# Reshaping a nanobody against Sigma-70 region 4

The target is region 4 of Sigma-70 from Sphingopyxis, and the binder is a 124-residue nanobody, numbered sequentially along its chain.

Target: MRRRDLSKVSDEDAERRMRIALSKMSARQGDILFAIRFDKTPFDELAARHGITVEEVTEDFARALGIWSRCLHARLPWLVWPWL

Starting nanobody: QVQLVESGGGLVQAGGSLRLSCAASRRTGYIYSMAWFRQAPGKEREFVAKIVWAWDTTTYGDSVKGRFTISRDKGKNTVYLQMDSLKPEDTAVYYCAARAISFSSRGFVISDYWGQGTQVTVSS

In silico complex, binder last:
């Protein structure tokens, strides 16, 4: 009997949590989250892109981060990186 | 790791149409988005179109807006680029790209993958 690869099982669980997190976001929230975190897109560019205010971009980002954090927990190293 | 295979390129007369396909292997990770880029000889690579998997949100480069349509097969990891009203300036190598999210013991990783490209030639 072959032992299951625990790292692969963990990765599959993380992918499932990713799908759940994204399903709780709007397309706008998802775009804002990923653009800021991974593309470092300026907030005013995102405001123009979506036809909203910078305050609304900030609110969407905060809400999307909350969803992401709750669903994925301690498997989010980028959540720590911006504060270093 | 994700492998991308493009198909559908070829020679077509101006005003004609082509449909490109790109299939992603089901090896690992969650595909967040897939995109098409193109590069003509002596020019920089240009963004063509992107689709975000979770919401089917599409984005187009200014030079192709209204003429090209990106879509995907919801049952497969396959993206399509329908190219209509083709012009000689659309001649380029077209590259499929994917942005995938995967997890490891050290957290999660965003990885970008590229296909080998497919030639599109539009004659006048």
């Amino acid at each position: 009997m072959r032992r299951r690869d625990l790292s692969k099982v963990s990765d599959e669980d993380a992918e499932r949590r990713m799908r759940i997190a994204l399903s709780k976001m709007s397309a706008r929230q998802g775009d804002i989250l990923f653009a800021i975190r991974f593309d470092k897109t300026p907030f005013d560019e995102l405001a123009a892109r979506h036809g909203i205010t910078v305050e609304e971009v900030t609110e969407d980002f905060a809400r999307a981060l909350g969803i992401w954090s709750r669903c994925l927990h301690a498997r989010l190293p980028w959540l720590v990186w911006p504060w270093l | 790791q994700v492998q991308l295979v493009e198909s559908g390129g070829g020679l077509v007369q101006a005003g004609g149409s082509l449909r490109l396909s790109c299939a992603a292997s089901r090896r690992t990770g969650y595909i967040y988005s897939m995109a098409w880029f193109r590069q003509a000889p002596g020019k920089e690579r240009e963004f063509v179109a992107k689709i975000v998997w979770a919401w089917d949100t599409t984005t187009y480069g200014d030079s192709v807006k209204g003429r090209f349509t990106i879509s995907r097969d919801k049952g497969k990891n396959t993206v399509y680029l329908q190219m209509d009203s083709l012009k000689p300036e659309d001649t380029a190598v077209y590259y499929c790209a994917a942005r995938a999210i995967s997890f490891s013991s050290r957290g999660f990783v965003i990885s970008d993958y590229w296909g080998q490209g497919t030639q599109v030639t539009v004659s006048s």

The structures and binding effects described here all come from computation, not from experiment.

The starting design rests its three CDR loops on a largely helical surface. From CDR1, Tyr30 lies against the target's Met18, Arg19 and Leu22, and Tyr32 meets Phe34. From CDR2, Ala54 touches Leu22, while Trp55 covers Leu22, Ser26, Ala27 and Gly30 and hydrogen-bonds to the backbone of Met25. CDR3 supplies a salt bridge from Arg99 to the target's Asp39. Its Ile101, Phe103, Phe108 and Ile110 spread over a hydrophobic patch that includes the target's Met18, Phe34, Phe38, Trp68 and Leu72.

Each candidate is made from the parent sequence, meaning the best design so far, and is compared with it. All substitutions are in the nanobody.

## 1. Y32F + F103Y

One hydroxyl is removed from Tyr32, which touches the target's Phe34, and another is added to Phe103, which touches Ala14, Met18 and Leu72. Predicted binding is much weaker. No reliable pose emerges, so neither substitution can be singled out.

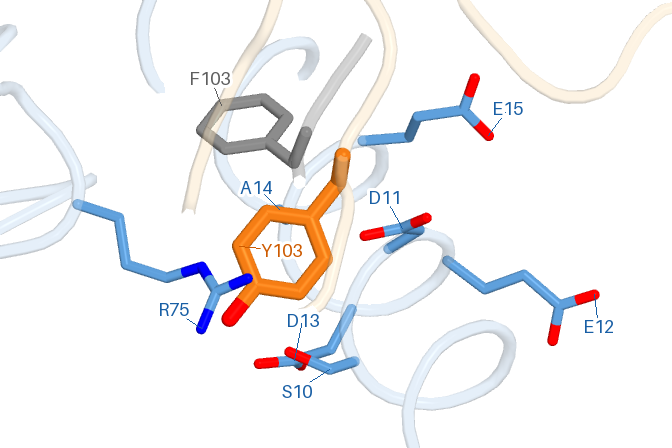
F103Y near the target's Asp11, Ala14 and Glu15, with the old side chain gray, the new one orange and target residues blue. Here and below, any dashes link polar atoms that lie close in one sampled model; the description keeps to bonds found in a majority of the models.

## 2. I110L

Ile110 in CDR3 rests on the target's Phe38. With leucine, predicted binding is stronger, and I110L enters the parent sequence. Leu110 reaches Phe34 as well as Phe38, perhaps because branching farther from the backbone suits this pair of rings.

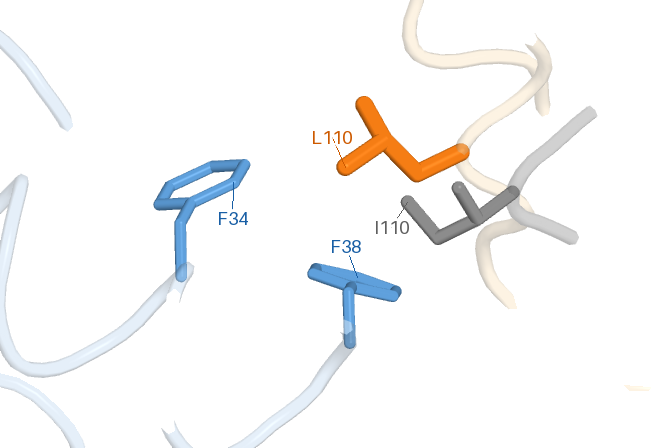
I110L with the target's Phe34 and Phe38.

## 3. Y32R

Arginine replaces the CDR1 tyrosine that sits against the target's Phe34. Predicted binding weakens sharply, and the nanobody cannot be placed with confidence. A flexible, charged chain is probably a poor stand-in for a ring on this hydrophobic surface.

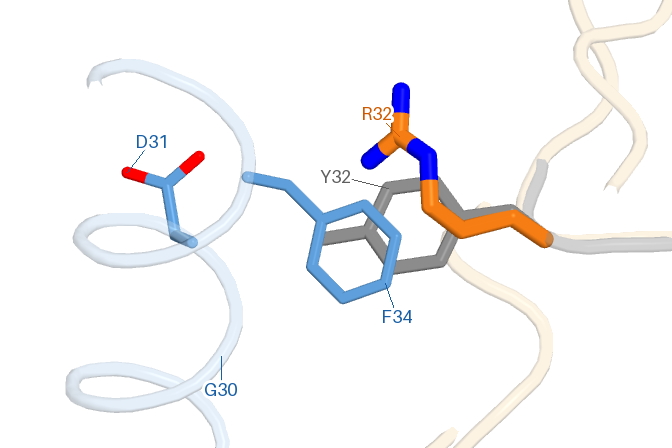
Y32R with the target's Gly30, Asp31 and Phe34.

## 4. G29R + F103M

Gly29 in CDR1 only grazes the target's Glu15, and Phe103 now lies on Val9 and Ala14. Predicted binding is essentially unchanged, so the parent sequence stays. Arg29 finds no lasting partner, while Met103 touches Ala14 and Leu72. Position 103 apparently does not require a ring.

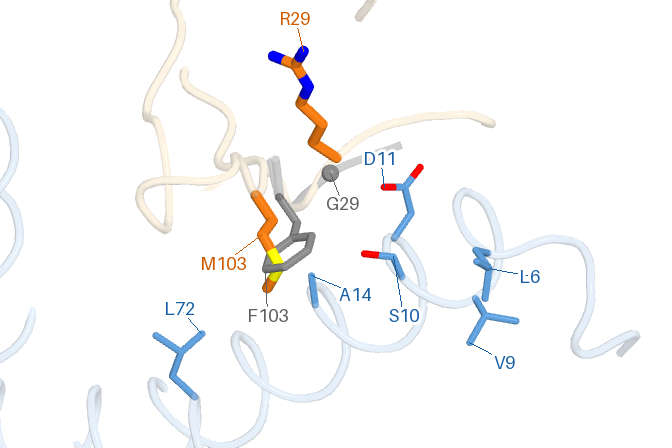
G29R + F103M, with target residues including Val9, Ala14 and Leu72.

## 5. W53L + F108Y

Trp53 in CDR2 has no persistent target contact, whereas Phe108 in CDR3 sits against Ala14, Met18, Trp68 and Leu72. The pair gives stronger predicted binding, and both substitutions are carried forward.

Leu53 also stays clear of the target, and Tyr108 keeps the same neighbors. Elsewhere, the nanobody's Arg26 gains a salt bridge to Glu15, though it also approaches the like-charged Arg19. That bridge may help, but the gain cannot be assigned to either substitution.

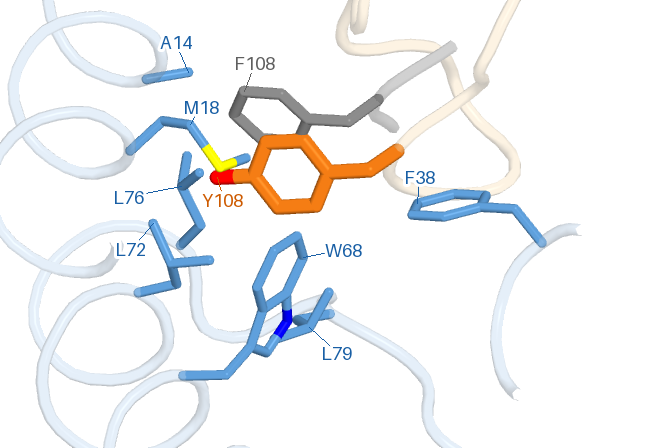
F108Y with the target's Ala14, Met18, Trp68 and Leu72.

## 6. I101L + F103Y

Ile101 touches the target's Met18 and Phe34, while Phe103 by now just brushes Asp11. Predicted binding holds level, and neither change is kept. Leu101 adds Phe38 and Trp68 to its contacts, Tyr103 meets Ala14, and Leu110 picks up Phe34, so broader contact need not bring a benefit. Since F103Y is tolerated here, Y32F becomes the likelier cause in candidate 1, although the backgrounds differ.

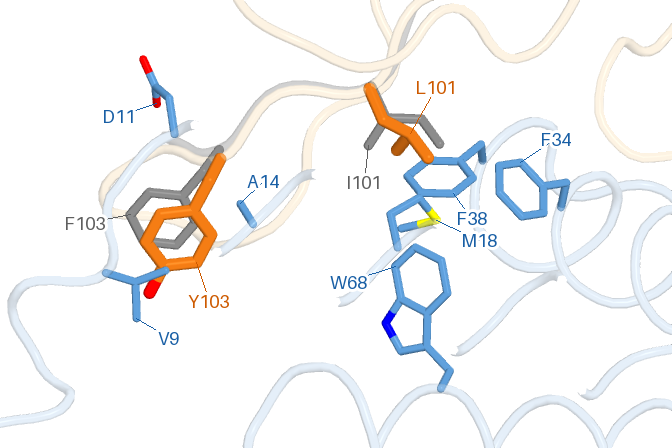
I101L + F103Y with the target's Ala14, Met18, Phe34, Phe38 and Trp68.

## 7. Y30R + T57Y

Tyr30 lies along the target's Glu15, Met18, Arg19 and Leu22, and Thr57 in CDR2 skims Ala27. The result is far weaker predicted binding, with no trustworthy pose. Losing the ring and putting a positive charge near Arg19 could explain this, but the added bulk at 57 may also matter.

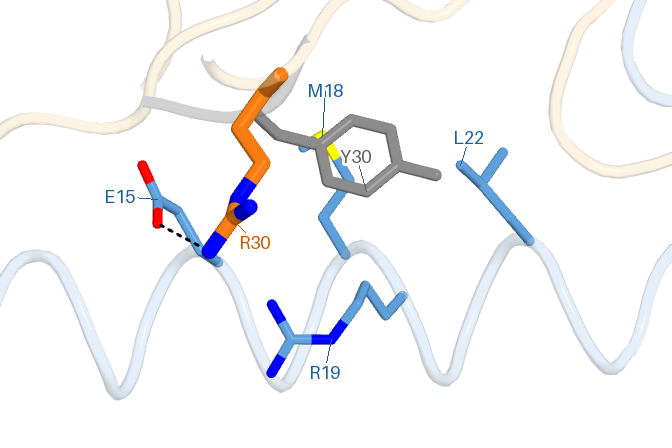
Y30R with the target's Glu15, Met18, Arg19 and Leu22.

## 8. S105D

Ser105 in CDR3 makes no steady contact with the target. Aspartate leaves predicted binding about the same and is not adopted. Asp105 finds no partner either, which probably explains why the charge matters little. The nanobody's Tyr30 loses touch with Glu15 at no evident cost.

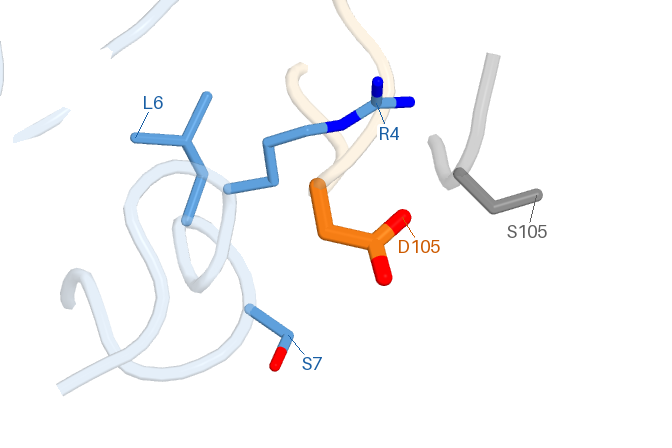
S105D with the target's Arg4, Leu6 and Ser7.

## 9. A54I + L110Y

Both side chains grow: Ala54 touches the target's Leu22, and Leu110 touches Phe38. Predicted binding is much weaker. The pose shifts, neither new residue holds a target contact, and Trp55 loses its hydrogen bond to the Met25 backbone. One or both sites may lack room for the extra bulk.

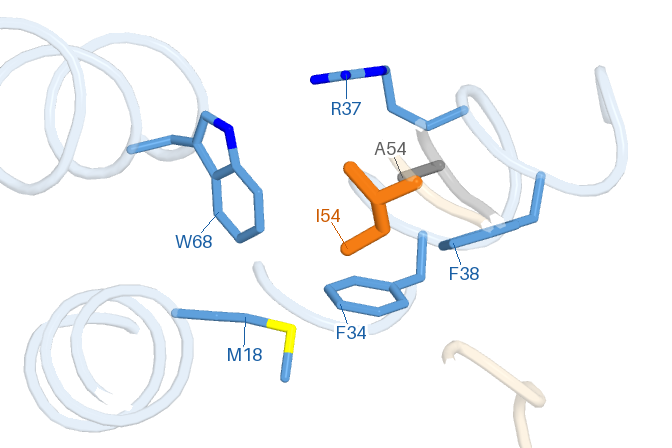
A54I, with target residues including Met18, Phe34 and Phe38.

## 10. L110I

Leu110, against the target's Phe38, returns to isoleucine. This makes predicted binding far weaker. Ile110 touches both Phe34 and Phe38, so the contacts do not explain the drop. The direction does agree with candidate 2, with leucine favored in both backgrounds.

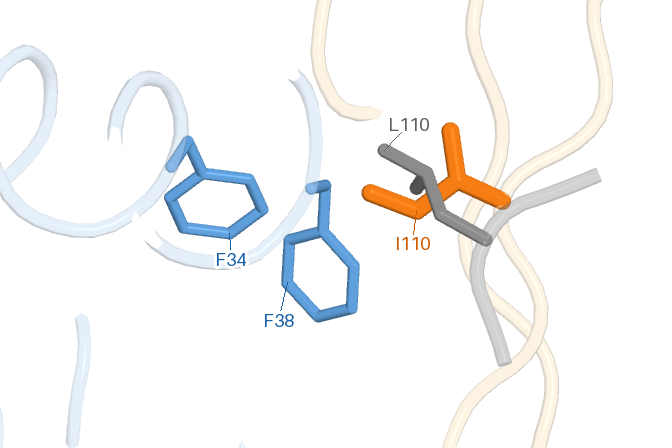
L110I with the target's Phe34 and Phe38.

## 11. W55R + Y108G

Trp55 covers the target's Leu22, Met25, Ser26, Ala27 and Gly30 and hydrogen-bonds to the Met25 backbone. Tyr108 lies against Ala14, Met18, Trp68 and Leu72. Without these two rings, predicted binding is much weaker.

The nanobody lands differently, with Arg55 forming a salt bridge to Asp11 and touching Leu79, and Gly108 scarcely reaching Leu22. The new charge pair seems unable to replace so much packing, though the two losses cannot be separated.

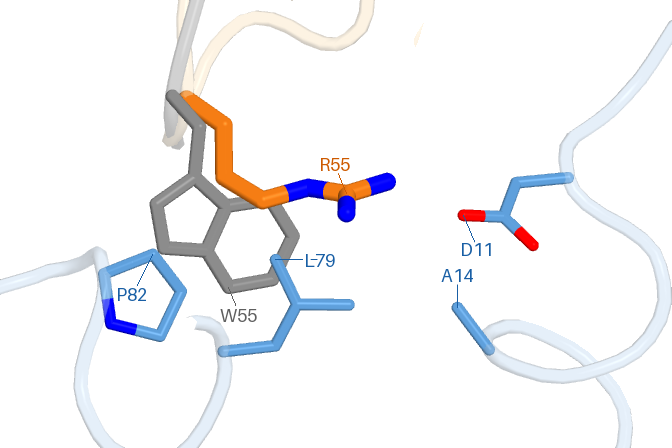
W55R with the target's Asp11, Ala14, Leu79 and Pro82.

## 12. Y32R

Tyr32, still against the target's Phe34, is changed to arginine in the updated parent sequence. Predicted binding is again far weaker, with no dependable pose. The changes adopted since candidate 3 do not appear to relax this position's requirements.

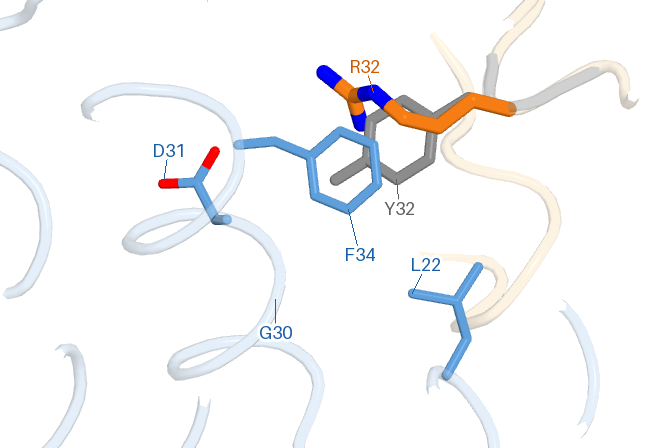
Y32R with the target's Leu22, Gly30, Asp31 and Phe34.

## 13. Y32L + I101V

Tyr32 touches the target's Phe34, and Ile101 touches Met18 and Phe34. Shrinking both gives much weaker predicted binding. In a different pose, Leu32 meets Met18 and Phe34, while Val101 meets Leu22 and Phe34. Hydrophobicity alone may not suffice at 32, but the second substitution clouds that reading.

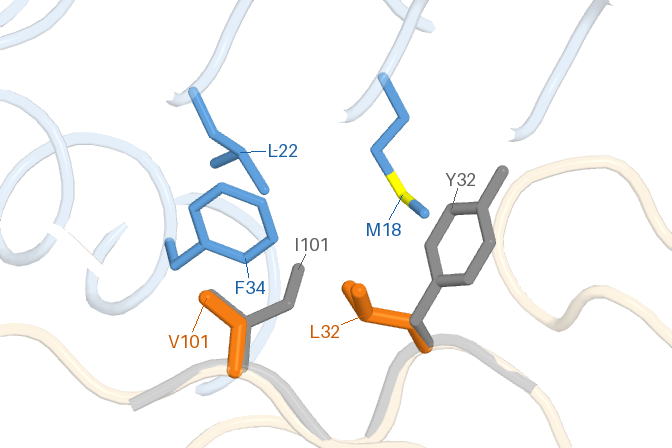
Y32L + I101V with the target's Met18, Leu22 and Phe34.

## 14. Y30K + L110E

Charges replace Tyr30, which spans the target's Glu15, Met18, Arg19 and Leu22, and Leu110, which rests on Phe38. Predicted binding weakens greatly, and no convincing pose is found. Either change could be responsible, since burying a charge against nonpolar side chains is generally costly.

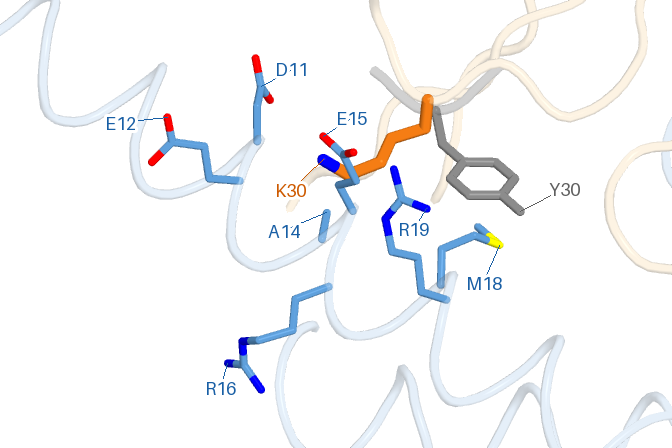
Y30K with the target's Glu15, Met18 and Arg19.

## 15. I101V + S111N

Ile101 sits on the target's Met18 and Phe34, and Ser111 in CDR3 has no lasting contact. Here predicted binding is stronger, and both substitutions join the parent sequence.

Val101 keeps the same partners, and Asn111 stays off the target. Nearby, the backbone of Tyr108 gains a hydrogen bond to the target's Arg37, and Leu110 adds Phe34. CDR3 may be settling more snugly, though neither substitution can claim the credit alone.

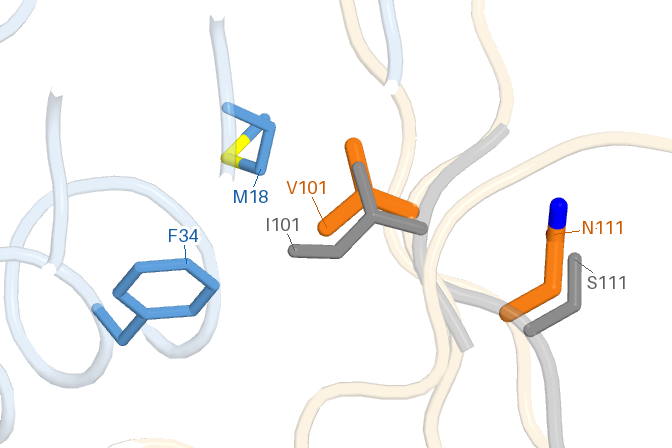
I101V + S111N, with the target's Met18 and Phe34.

## 16. T28A + Y32L

Thr28 in CDR1 touches the target's Asp11. Tyr32 now lies on Leu22 and Phe34 and hydrogen-bonds to the backbone of the target's Gly30. With both replaced, predicted binding is far weaker, and the parent sequence stands.

The pose changes, leaving Ala28 without a contact and Leu32 on Met18 and Phe34. Y32L is shared with candidate 13, making it the likelier cause. Leucine has neither tyrosine's flat ring nor its hydroxyl.

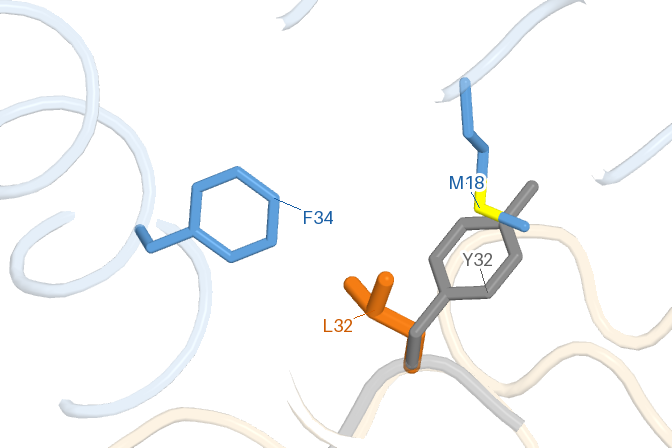
Y32L with the target's Met18 and Phe34.

## The resulting design

Candidate 15 is the best overall, carrying W53L + I101V + F108Y + I110L + S111N. Its predicted binding is much stronger than that of the starting design, and its interface is modelled with confidence.

Final nanobody: QVQLVESGGGLVQAGGSLRLSCAASRRTGYIYSMAWFRQAPGKEREFVAKIVLAWDTTTYGDSVKGRFTISRDKGKNTVYLQMDSLKPEDTAVYYCAARAVSFSSRGYVLNDYWGQGTQVTVSS

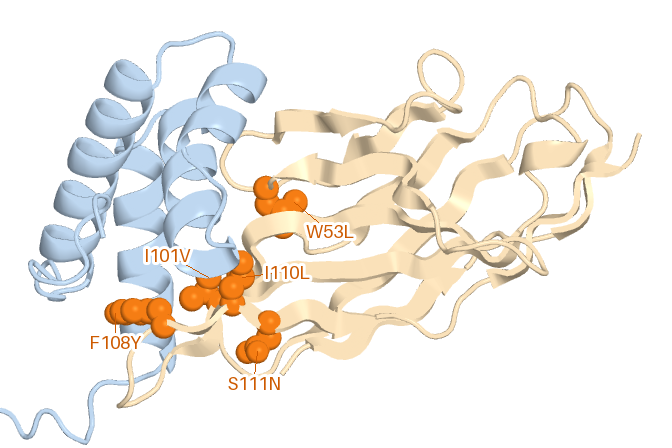
The final complex, with the target pale blue, the nanobody pale orange and side chains that differ from the start as orange spheres.

## What this target wants

The predictions favor aromatic side chains at nanobody positions 30, 32, 55 and 108. Tyr30 covers the target's Met18 and Leu22, and Tyr32 packs on Leu22 and Phe34 while bonding to the Gly30 backbone. Trp55 bonds to the target's Met25 backbone, and Tyr108 lies on Met18, Trp68 and Leu72, with hydrogen bonds to Arg37 and the Leu72 backbone. The evidence is firmest at 32, where every candidate lacking tyrosine has much weaker predicted binding. The other three were changed only in pairs.

Between the rings, the models favor modest aliphatic residues: leucine rather than isoleucine at 110 against the target's Phe34 and Phe38, valine at 101 (alongside Asn111), and probably alanine at 54. Salt bridges flank this core, from the nanobody's Arg26 to Glu15 and from Arg99 to Asp39, though neither was tested directly. Positions 29, 103 and 105 look more forgiving. The predictions argue against placing charges in the hydrophobic core, stripping its rings, or enlarging 54 and 110 together.